Mutational analysis of a nanobody designed against a DUF1971 protein

A methionine projects from a β-strand of the target, a bacterial DUF1971 domain-containing protein, and forms a nonpolar patch with a nearby cysteine and a loop phenylalanine. All structures and binding outcomes described here are computational predictions, not measurements.

Target sequence: MNFERIPKEYTIKRSTAFFTPETVPKALLSLHNTAPGVYGQICVMNGTLSYYGFANKDDSHPELTRIIEAGSFTTTPPQYWHRVELSEDAIFNINFWSEPK

Starting nanobody sequence: EVQLVESGGGLVQPGGSLTLSCAASGFTISKYALAWYRQAPGKKRELVAGIPIGGDTLYMDSVKGRFTISRDNAKNSVYLQMNSLRAEDTAVYYCATMRFGRGLPYNPGGRFLLWGQGTLVTVSS

Predicted complex (target, then binder):
């Protein structure tokens, strides 16, 4: 099963700092989503990151689970409910992609 | 045609200092996140330090306070200043950039780092 790919014409609008388990915003560790038209690209620089996607905000069980290793990334489509879990040595950042101006 | 070339490695005694350089060609480093990784014999390549596009530089705990990553956009180069070197810092050091190729960036396990060939640092008495 594949996530929706980021459209070819999209550009990076924002790129976060490199987060660790100690610096990651707590909102990313709980269920959240991106704004309309905004794709997230979660790039793992070190350790591992577990991604959990949910069909509905109130679901207790994910419909999608992925483990992302260092050097690899995953995407999260606009408005898709998800949360992440980090290994102790995880370092990652997020690029946000949307339509060119 | 896109390359990263590391230099400045060598043999150094414990407690010594060394500056690594990484010259980029075929692209402009100011638009990308940059990092140094290292790989000791028999071990996995590990992150050492990074400069994101936005936000502060990051250092792994094992090097924090001893290593400094920096960039010089005019020279299209990134540097790693290594101080108070220890035997466990012995490794091949790789410069890396977060570049995304043509096409769209979702696949399970999709790769996003461009690497140089590495430069060897040996810390030994």
């Amino acid at each position: 099963m594949n996530f929706e790919r980021i459209p070819k014409e999209y550009t990076i609008k924002r790129s976060t700092a490199f987060f660790t388990p100690e610096t990651v915003p707590k909102a990313l560790l709980s269920l959240h989503n991106t704004a309309p038209g905004v794709y997230g690209q979660i790039c793992v620089m070190n350790g591992t990151l577990s991604y959990y996607g949910f069909a509905n905000k109130d679901d207790s069980h994910p419909e999608l689970t992925r483990i992302i290793e260092a050097g690899s990334f995953t995407t999260t489509p606009p408005q898709y409910w998800h949360r992440v879990e980090l290994s102790e040595d995880a370092i990652f950042n997020i690029n946000f992609w949307s339509e060119p101006k | 045609e896109v390359q990263l070339v590391e230099s400045g490695g060598g043999l150094v005694q414990p407690g010594g200092s060394l500056t690594l350089s990484c010259a980029a060609s075929g692209f402009t480093i100011s638009k990308y996140a940059l990092a140094w990784y290292r790989q000791a014999p028999g071990k996995k390549r590990e992150l050492v330090a990074g400069i994101p596009i936005g936000g502060d530089t990051l250092y792994m705990d094992s090097v924090k306070g001893r290593f400094t990553i920096s960039r010089d956009n005019a020279k299209n180069s990134v540097y790693l200043q290594m101080n108070s070197l220890r035997a466990e810092d012995t490794a091949v050091y790789y410069c890396a950039t977060m570049r995304f190729g043509r096409g769209l960036p979702y696949n399970p396990g999709g790769r996003f780092l461009l690497w140089g060939q590495g430069t060897l640092v040996t810390v030994s008495s």

Residues are numbered sequentially along each chain, not by an antibody scheme. In the starting model, target Met45 contacts binder Tyr37, Met98 and Phe112. The binder's CDR1 and CDR2 meet around target Phe18, while CDR3 reaches the target's Gly71–Phe73 strand and N-terminal loop. Each round applies script-chosen mutations to the incumbent, the best binder so far.

Round 1 introduces A33I/Y106L. Binder Ala33 in CDR1 rests against target Phe18, and Tyr106 in CDR3 hydrogen-bonds through its backbone to target Arg5. With A33I/Y106L, the binder is predicted to bind more tightly, and the variant becomes the incumbent. Ile33 keeps the Phe18 contact and extends to target Cys43 and Met45, whereas Leu106 loses the hydrogen bond and only grazes target Phe73 and Thr75. Better filling of the nonpolar patch is a plausible cause, although neither mutation is tested alone.

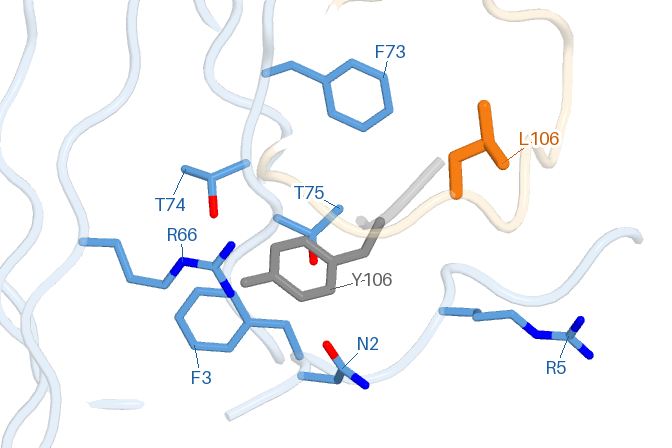
Y106L is shown near target Arg5, Phe73 and Thr75, with the old side chain in gray, the new one in orange and target residues in blue. Here and below, any dashes link polar atoms that lie close in one sampled model; some don't hold up in repeat predictions, and the text doesn't count them.

Round 2 tests I51R/L106M. Binder Ile51 in CDR2 has only glancing contact with target Phe18, as Leu106 does with target Phe73 and Thr75. In the model, the pair neither helps nor hurts binding, and the incumbent stays. Arg51 remains marginal, while Met106 settles against target Ile6 and Trp97. Added nonpolar contact therefore does not guarantee a gain.

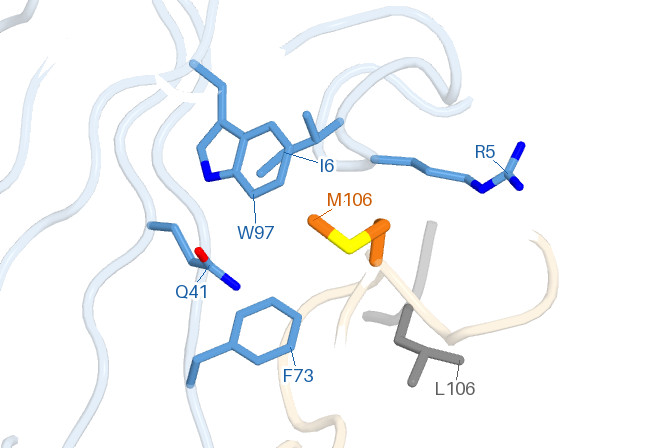
L106M is shown with target Ile6, Phe73 and Trp97.

Round 3 alters CDR3 with N107M/F112P. Binder Asn107 brushes target Phe3, Glu4 and Arg5, while Phe112 lies against target Ser72 and Phe73 and shares a backbone hydrogen bond with Gly71. The variant is predicted to perform on par with the incumbent and is set aside. Met107 finds no lasting contact, and Pro112, lacking an amide hydrogen, only skims the strand without the bond. The lost interactions seem dispensable here.

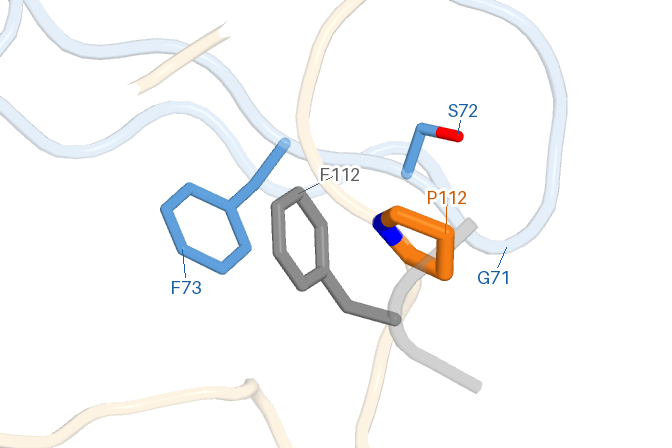
F112P is shown beside target Gly71, Ser72 and Phe73.

Round 4 combines P52T/F112Q. Binder Pro52 in CDR2 touches target Phe18, and Phe112 lies along target Gly71–Phe73. Applied to this binder, the pair is predicted to be beneficial, and both mutations are carried forward. Thr52 contacts target Ala17 as well as Phe18, and Gln112 preserves the phenylalanine's contacts, including the backbone bond. Binder Ile33 also gains target Asn93, and binder Asp56 gains Ala17. Replacing the rigid proline may let CDR2 settle closer, though a contribution from Gln112 cannot be excluded.

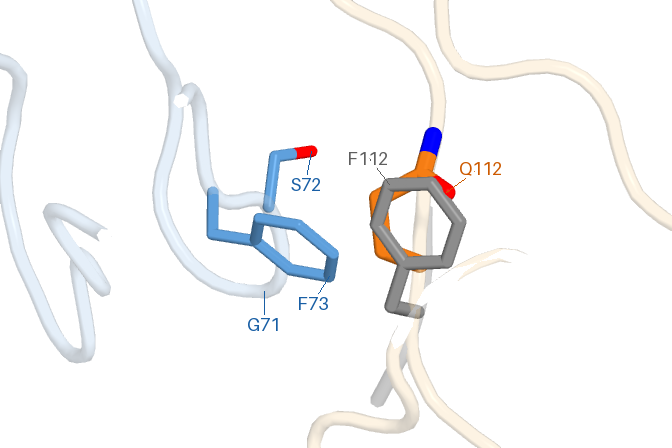
F112Q is shown beside target Gly71, Ser72 and Phe73.

Round 5 makes F100V/R111P in CDR3. Binder Phe100 leans on target Phe73, and Arg111 lightly contacts target Ala70, Gly71 and Ser72. Predicted binding is flat, so the incumbent stands. The smaller Val100 gives up Phe73 and just reaches target Gln41 and Trp97, while Pro111 stays peripheral. Neither original side chain appears essential in this background.

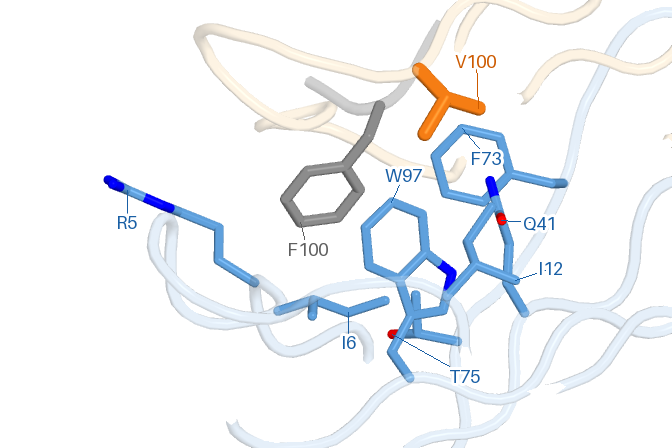
F100V is shown with target Gln41, Phe73 and Trp97.

Round 6 tests T52I/L106N. Binder Thr52 sits against target Ala17 and Phe18, and Leu106 grazes target Phe73. With these mutations, the binder is expected to bind less tightly, and they are dropped. Ile52 trades Ala17 for target Asn93, and Asn106 has no stable partner. Binder Asp56 also loses Ala17, although binder Tyr37 and Ile53 gain contact with target Met45 and Ser15, respectively. Extra bulk at position 52 may disturb the seating of CDR2, but the pairing leaves this uncertain.

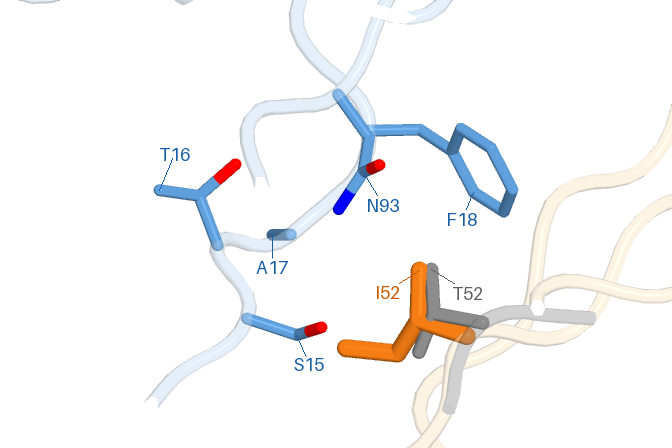
T52I is shown with target Ala17, Phe18 and Asn93.

Round 7 introduces K31I/M98Y. Binder Lys31 in CDR1 has no persistent contact, whereas Met98 in CDR3 bridges target Cys43–Met45 and Gly71–Phe73. The pair leaves computed binding about the same and is not kept. Ile31 meets target Ile12 and Trp97, and Tyr98 retains the bridge while hydrogen-bonding to target Gln41 and the Val44 backbone. Other binder residues gain contacts too, but Gly110 and Gln112 lose their hydrogen bonds to target Ser72 and Gly71. The gains and losses may cancel.

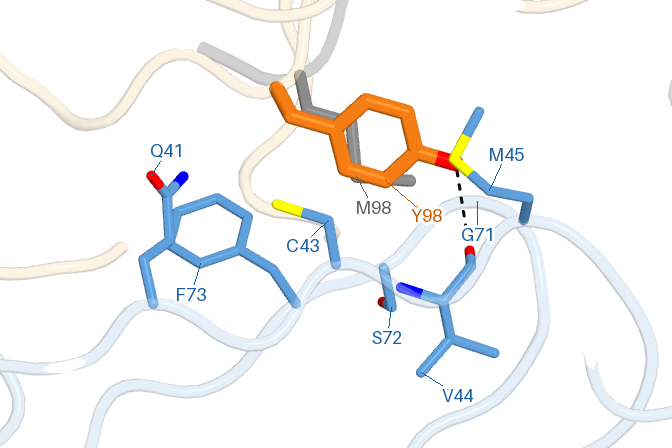
M98Y is shown with target Gln41, Cys43, Val44, Met45 and Phe73.

Round 8 applies T52S/G110P. Binder Thr52 contacts target Ala17 and Phe18, and the backbone of Gly110 in CDR3 bonds to target Ser72. The variant performs on par with the incumbent in the model and does not replace it. Ser52 keeps only Phe18, Pro110 disengages, and binder Gln112 loses its bond to target Gly71. In possible compensation, binder Asn107 hydrogen-bonds to target Arg66, and binder Pro108 and Leu58 meet target Ile68 and Met45. A small hydroxyl side chain seems acceptable at position 52.

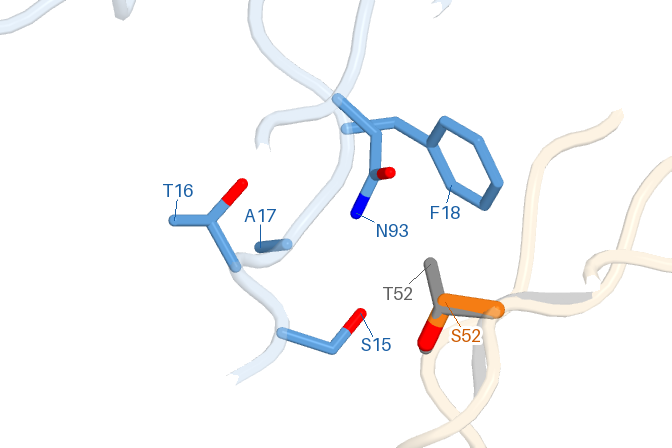
T52S is shown with target Ala17, Phe18 and Asn93.

Round 9 makes the single mutation G109H, at a CDR3 glycine that skims target Ser72. It is predicted to be neutral for binding, and the incumbent is retained. His109 reaches target Arg66, but binder Met98 loses target Phe73 and binder Gly110 loses its bond to Ser72. This stretch of loop apparently exchanges contacts without net benefit.

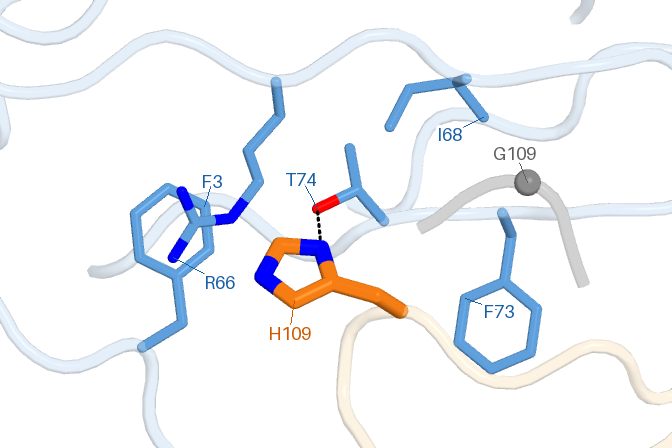
G109H is shown near target Arg66, Ile68 and Phe73, with the old binder superposed on the new pose.

Round 10 tests T52L/F100R. Binder Thr52 adjoins target Ala17 and Phe18, and Phe100 rests on target Phe73. Predicted binding is sharply down, and the pair is rejected. The binder shifts on the target, with Leu52 still touching Ala17 and Phe18 but Arg100 now bonding to the backbone of target Lys8. Binder Ile33, Asp56 and Met98 lose target Met45, Ala17 and Ser72, respectively. Either bulk at position 52 or a charge in the largely nonpolar surroundings of position 100 could drive the displacement.

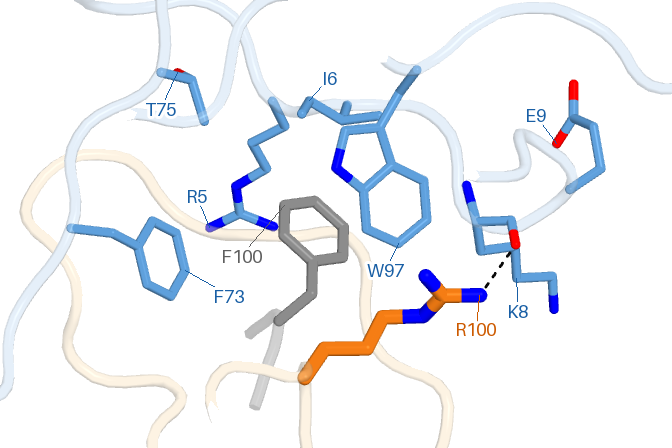
F100R is shown with target Ile6, Lys8, Phe73 and Trp97.

Round 11 introduces I53Q in CDR2, where the isoleucine lies against target Ile12. With I53Q, the binder is predicted to bind less tightly, so isoleucine stays. Gln53 hydrogen-bonds to target Ser15 but leaves Ile12. A polar bond that competes with water probably does not repay the lost hydrophobic contact.

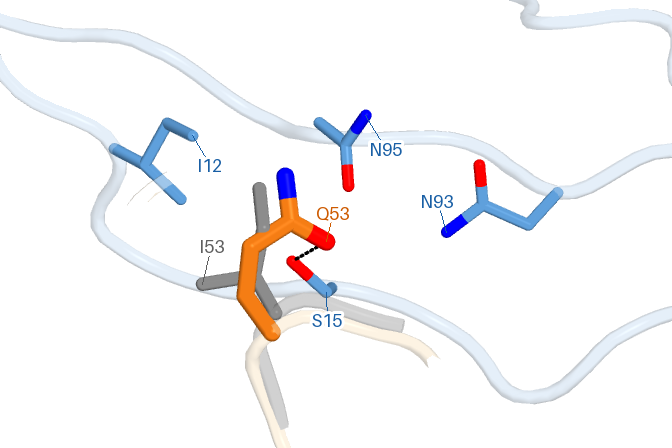
I53Q is shown with target Ile12 and Ser15.

Round 12 pairs K31N/L106E. Binder Lys31 lacks a steady partner, and Leu106 makes slight contact with target Phe73. The mutations neither help nor hurt modelled binding and are not adopted. Asn31 reaches target Ile12, Glu106 makes no lasting contact, and binder Gln112 loses target Ser72. Position 106 seems to tolerate a charge, perhaps because it can face solvent.

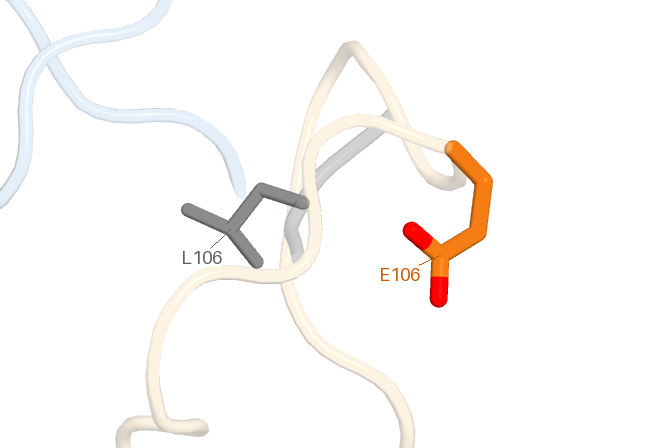
L106E is shown with the old binder superposed on the new pose and no target residue near enough to draw.

Round 13 tests I53Y, again replacing the CDR2 isoleucine that touches target Ile12. The variant is predicted to perform better than the incumbent and takes its place. Tyr53 keeps Ile12 and extends along the target strand to Arg14 and Ser15. Nearby, the backbone of binder Gly54 bonds to Ser15, binder Lys31 reaches Ile12, and binder Thr52 meets target Asn93. The broad ring likely preserves the hydrophobic contact that glutamine loses while covering more of the strand.

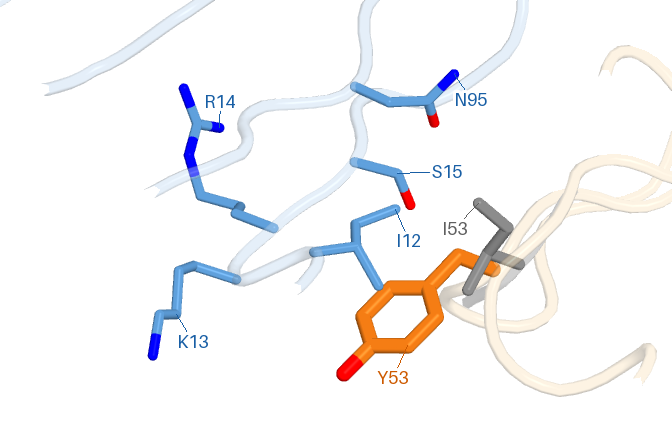
I53Y is shown with target Ile12, Arg14 and Ser15.

Round 14 makes M98I in CDR3, where the methionine spans target Cys43, Met45 and Gly71–Phe73. The mutation is predicted to be detrimental to binding and is discarded. Ile98 holds Cys43, Met45 and Phe73 but not Gly71 or Ser72, and binder Phe100 loses target Trp97. The shorter, β-branched side chain seems unable to bridge the strands as fully as methionine or tyrosine.

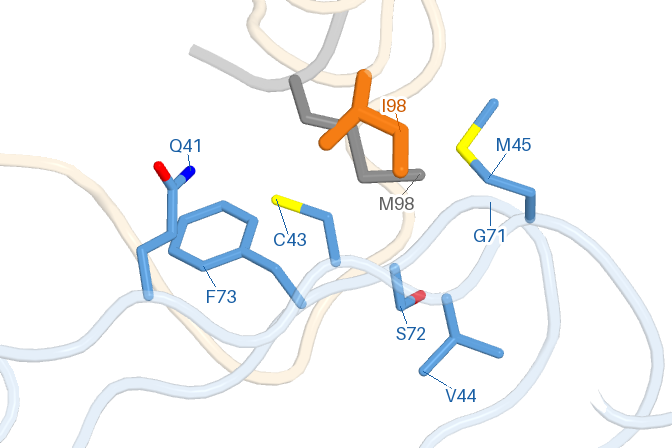
M98I is shown with target Cys43, Met45, Gly71, Ser72 and Phe73.

Round 15 combines Y53F/F100M. Binder Tyr53 covers target Ile12, Arg14 and Ser15, and Phe100 now sits among target Ile6, Gln41, Phe73 and Trp97. Computed binding is down, and the incumbent remains. Phe53 touches the same residues as tyrosine, while Met100 loses Gln41. Binder Gly110 also loses its bond to target Ser72, and binder Gln112 parts from Phe73. The cost could lie in the missing hydroxyl or in looser CDR3 packing, and the contacts do not settle which.

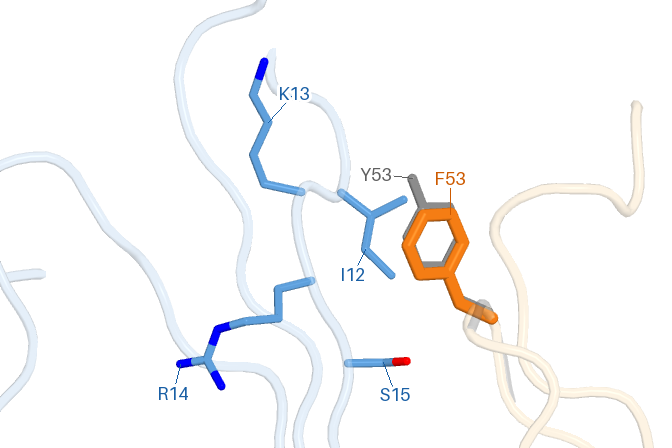
Y53F is shown with target Ile12, Arg14 and Ser15.

Round 16 applies T52F/L106K. Binder Thr52 contacts target Phe18 and Asn93, while Leu106 brushes target Phe3, Glu4 and Phe73–Thr75. With this pair, the binder is predicted to bind far less tightly, and neither mutation is kept. Phe52 lies against target Ser15 and Phe18, and Lys106 has no stable contact. Binder Arg102 gains target Lys8, but binder Lys31, Gly54 and Asp56 lose target Ile12, Ser15 and Ala17, respectively. Crowding at position 52 would fit the isoleucine and leucine results, although Lys106 may contribute.

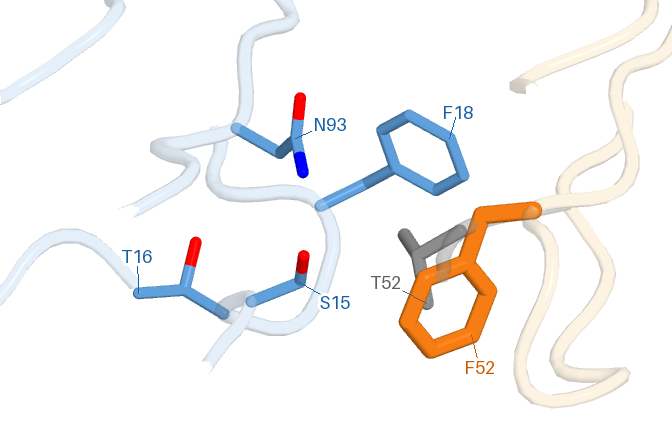
T52F is shown with target Ser15, Phe18 and Asn93.

Round 17 tests L113F in CDR3, where the leucine touches target Gly71. The mutation neither helps nor hurts predicted binding, and the incumbent holds. Phe113 spreads over target Met45 and Gly71–Phe73 with a backbone bond to Gly71, and binder Arg111 forms another with Phe73. However, binder Met98 loses Gly71 and Ser72, and binder Thr52 loses target Asn93. The ring may largely take over surface that Met98 already covers.

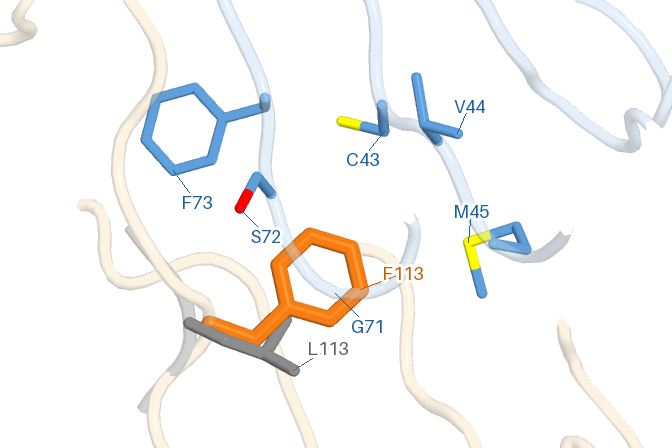
L113F is shown with target Met45, Gly71, Ser72 and Phe73.

The best design overall is the round 13 variant, which carries A33I/P52T/I53Y/Y106L/F112Q. Its predicted binding is far better than that of the starting nanobody, and its interface is modelled with confidence.

Final nanobody sequence: EVQLVESGGGLVQPGGSLTLSCAASGFTISKYILAWYRQAPGKKRELVAGITYGGDTLYMDSVKGRFTISRDNAKNSVYLQMNSLRAEDTAVYYCATMRFGRGLPLNPGGRQLLWGQGTLVTVSS

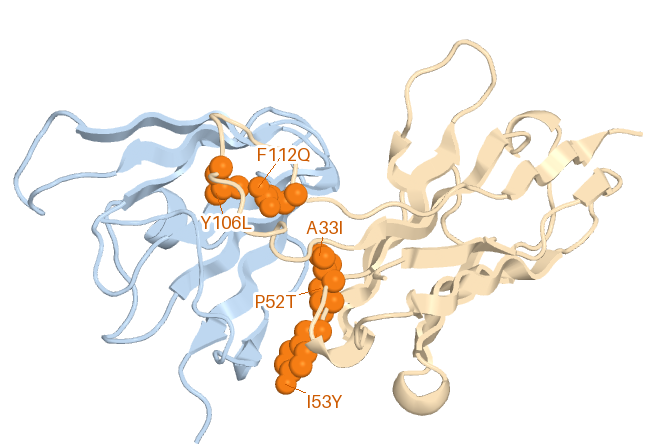
The final complex is shown with the target in pale blue, the binder in pale orange and side chains that differ from the start as orange spheres.

The predictions favor a binder that covers the target's nonpolar strand surface, chiefly through positions 33, 52, 53 and 98. Binder Ile33, though never tested alone, suits the patch formed by target Phe18, Cys43 and Met45, with framework Tyr37, Leu47, Leu58 and Met60 alongside. Position 53 does best with tyrosine along target Ile12–Ser15. Position 98 needs the reach to link target Met45 with Gly71–Phe73, which methionine provides and tyrosine apparently matches. Position 52 favors a small residue such as threonine or serine, with the caveat that every mutation there is paired with another. Binder Phe100 fits between target Phe73 and Trp97, although valine is tolerated in an earlier background.

The predictions argue against large hydrophobic residues at binder position 52, glutamine at 53, isoleucine at 98 and possibly arginine at 100. Binder positions 106–113 accept varied chemistry, and extra contacts or hydrogen bonds there bring little predicted benefit when they displace existing ones.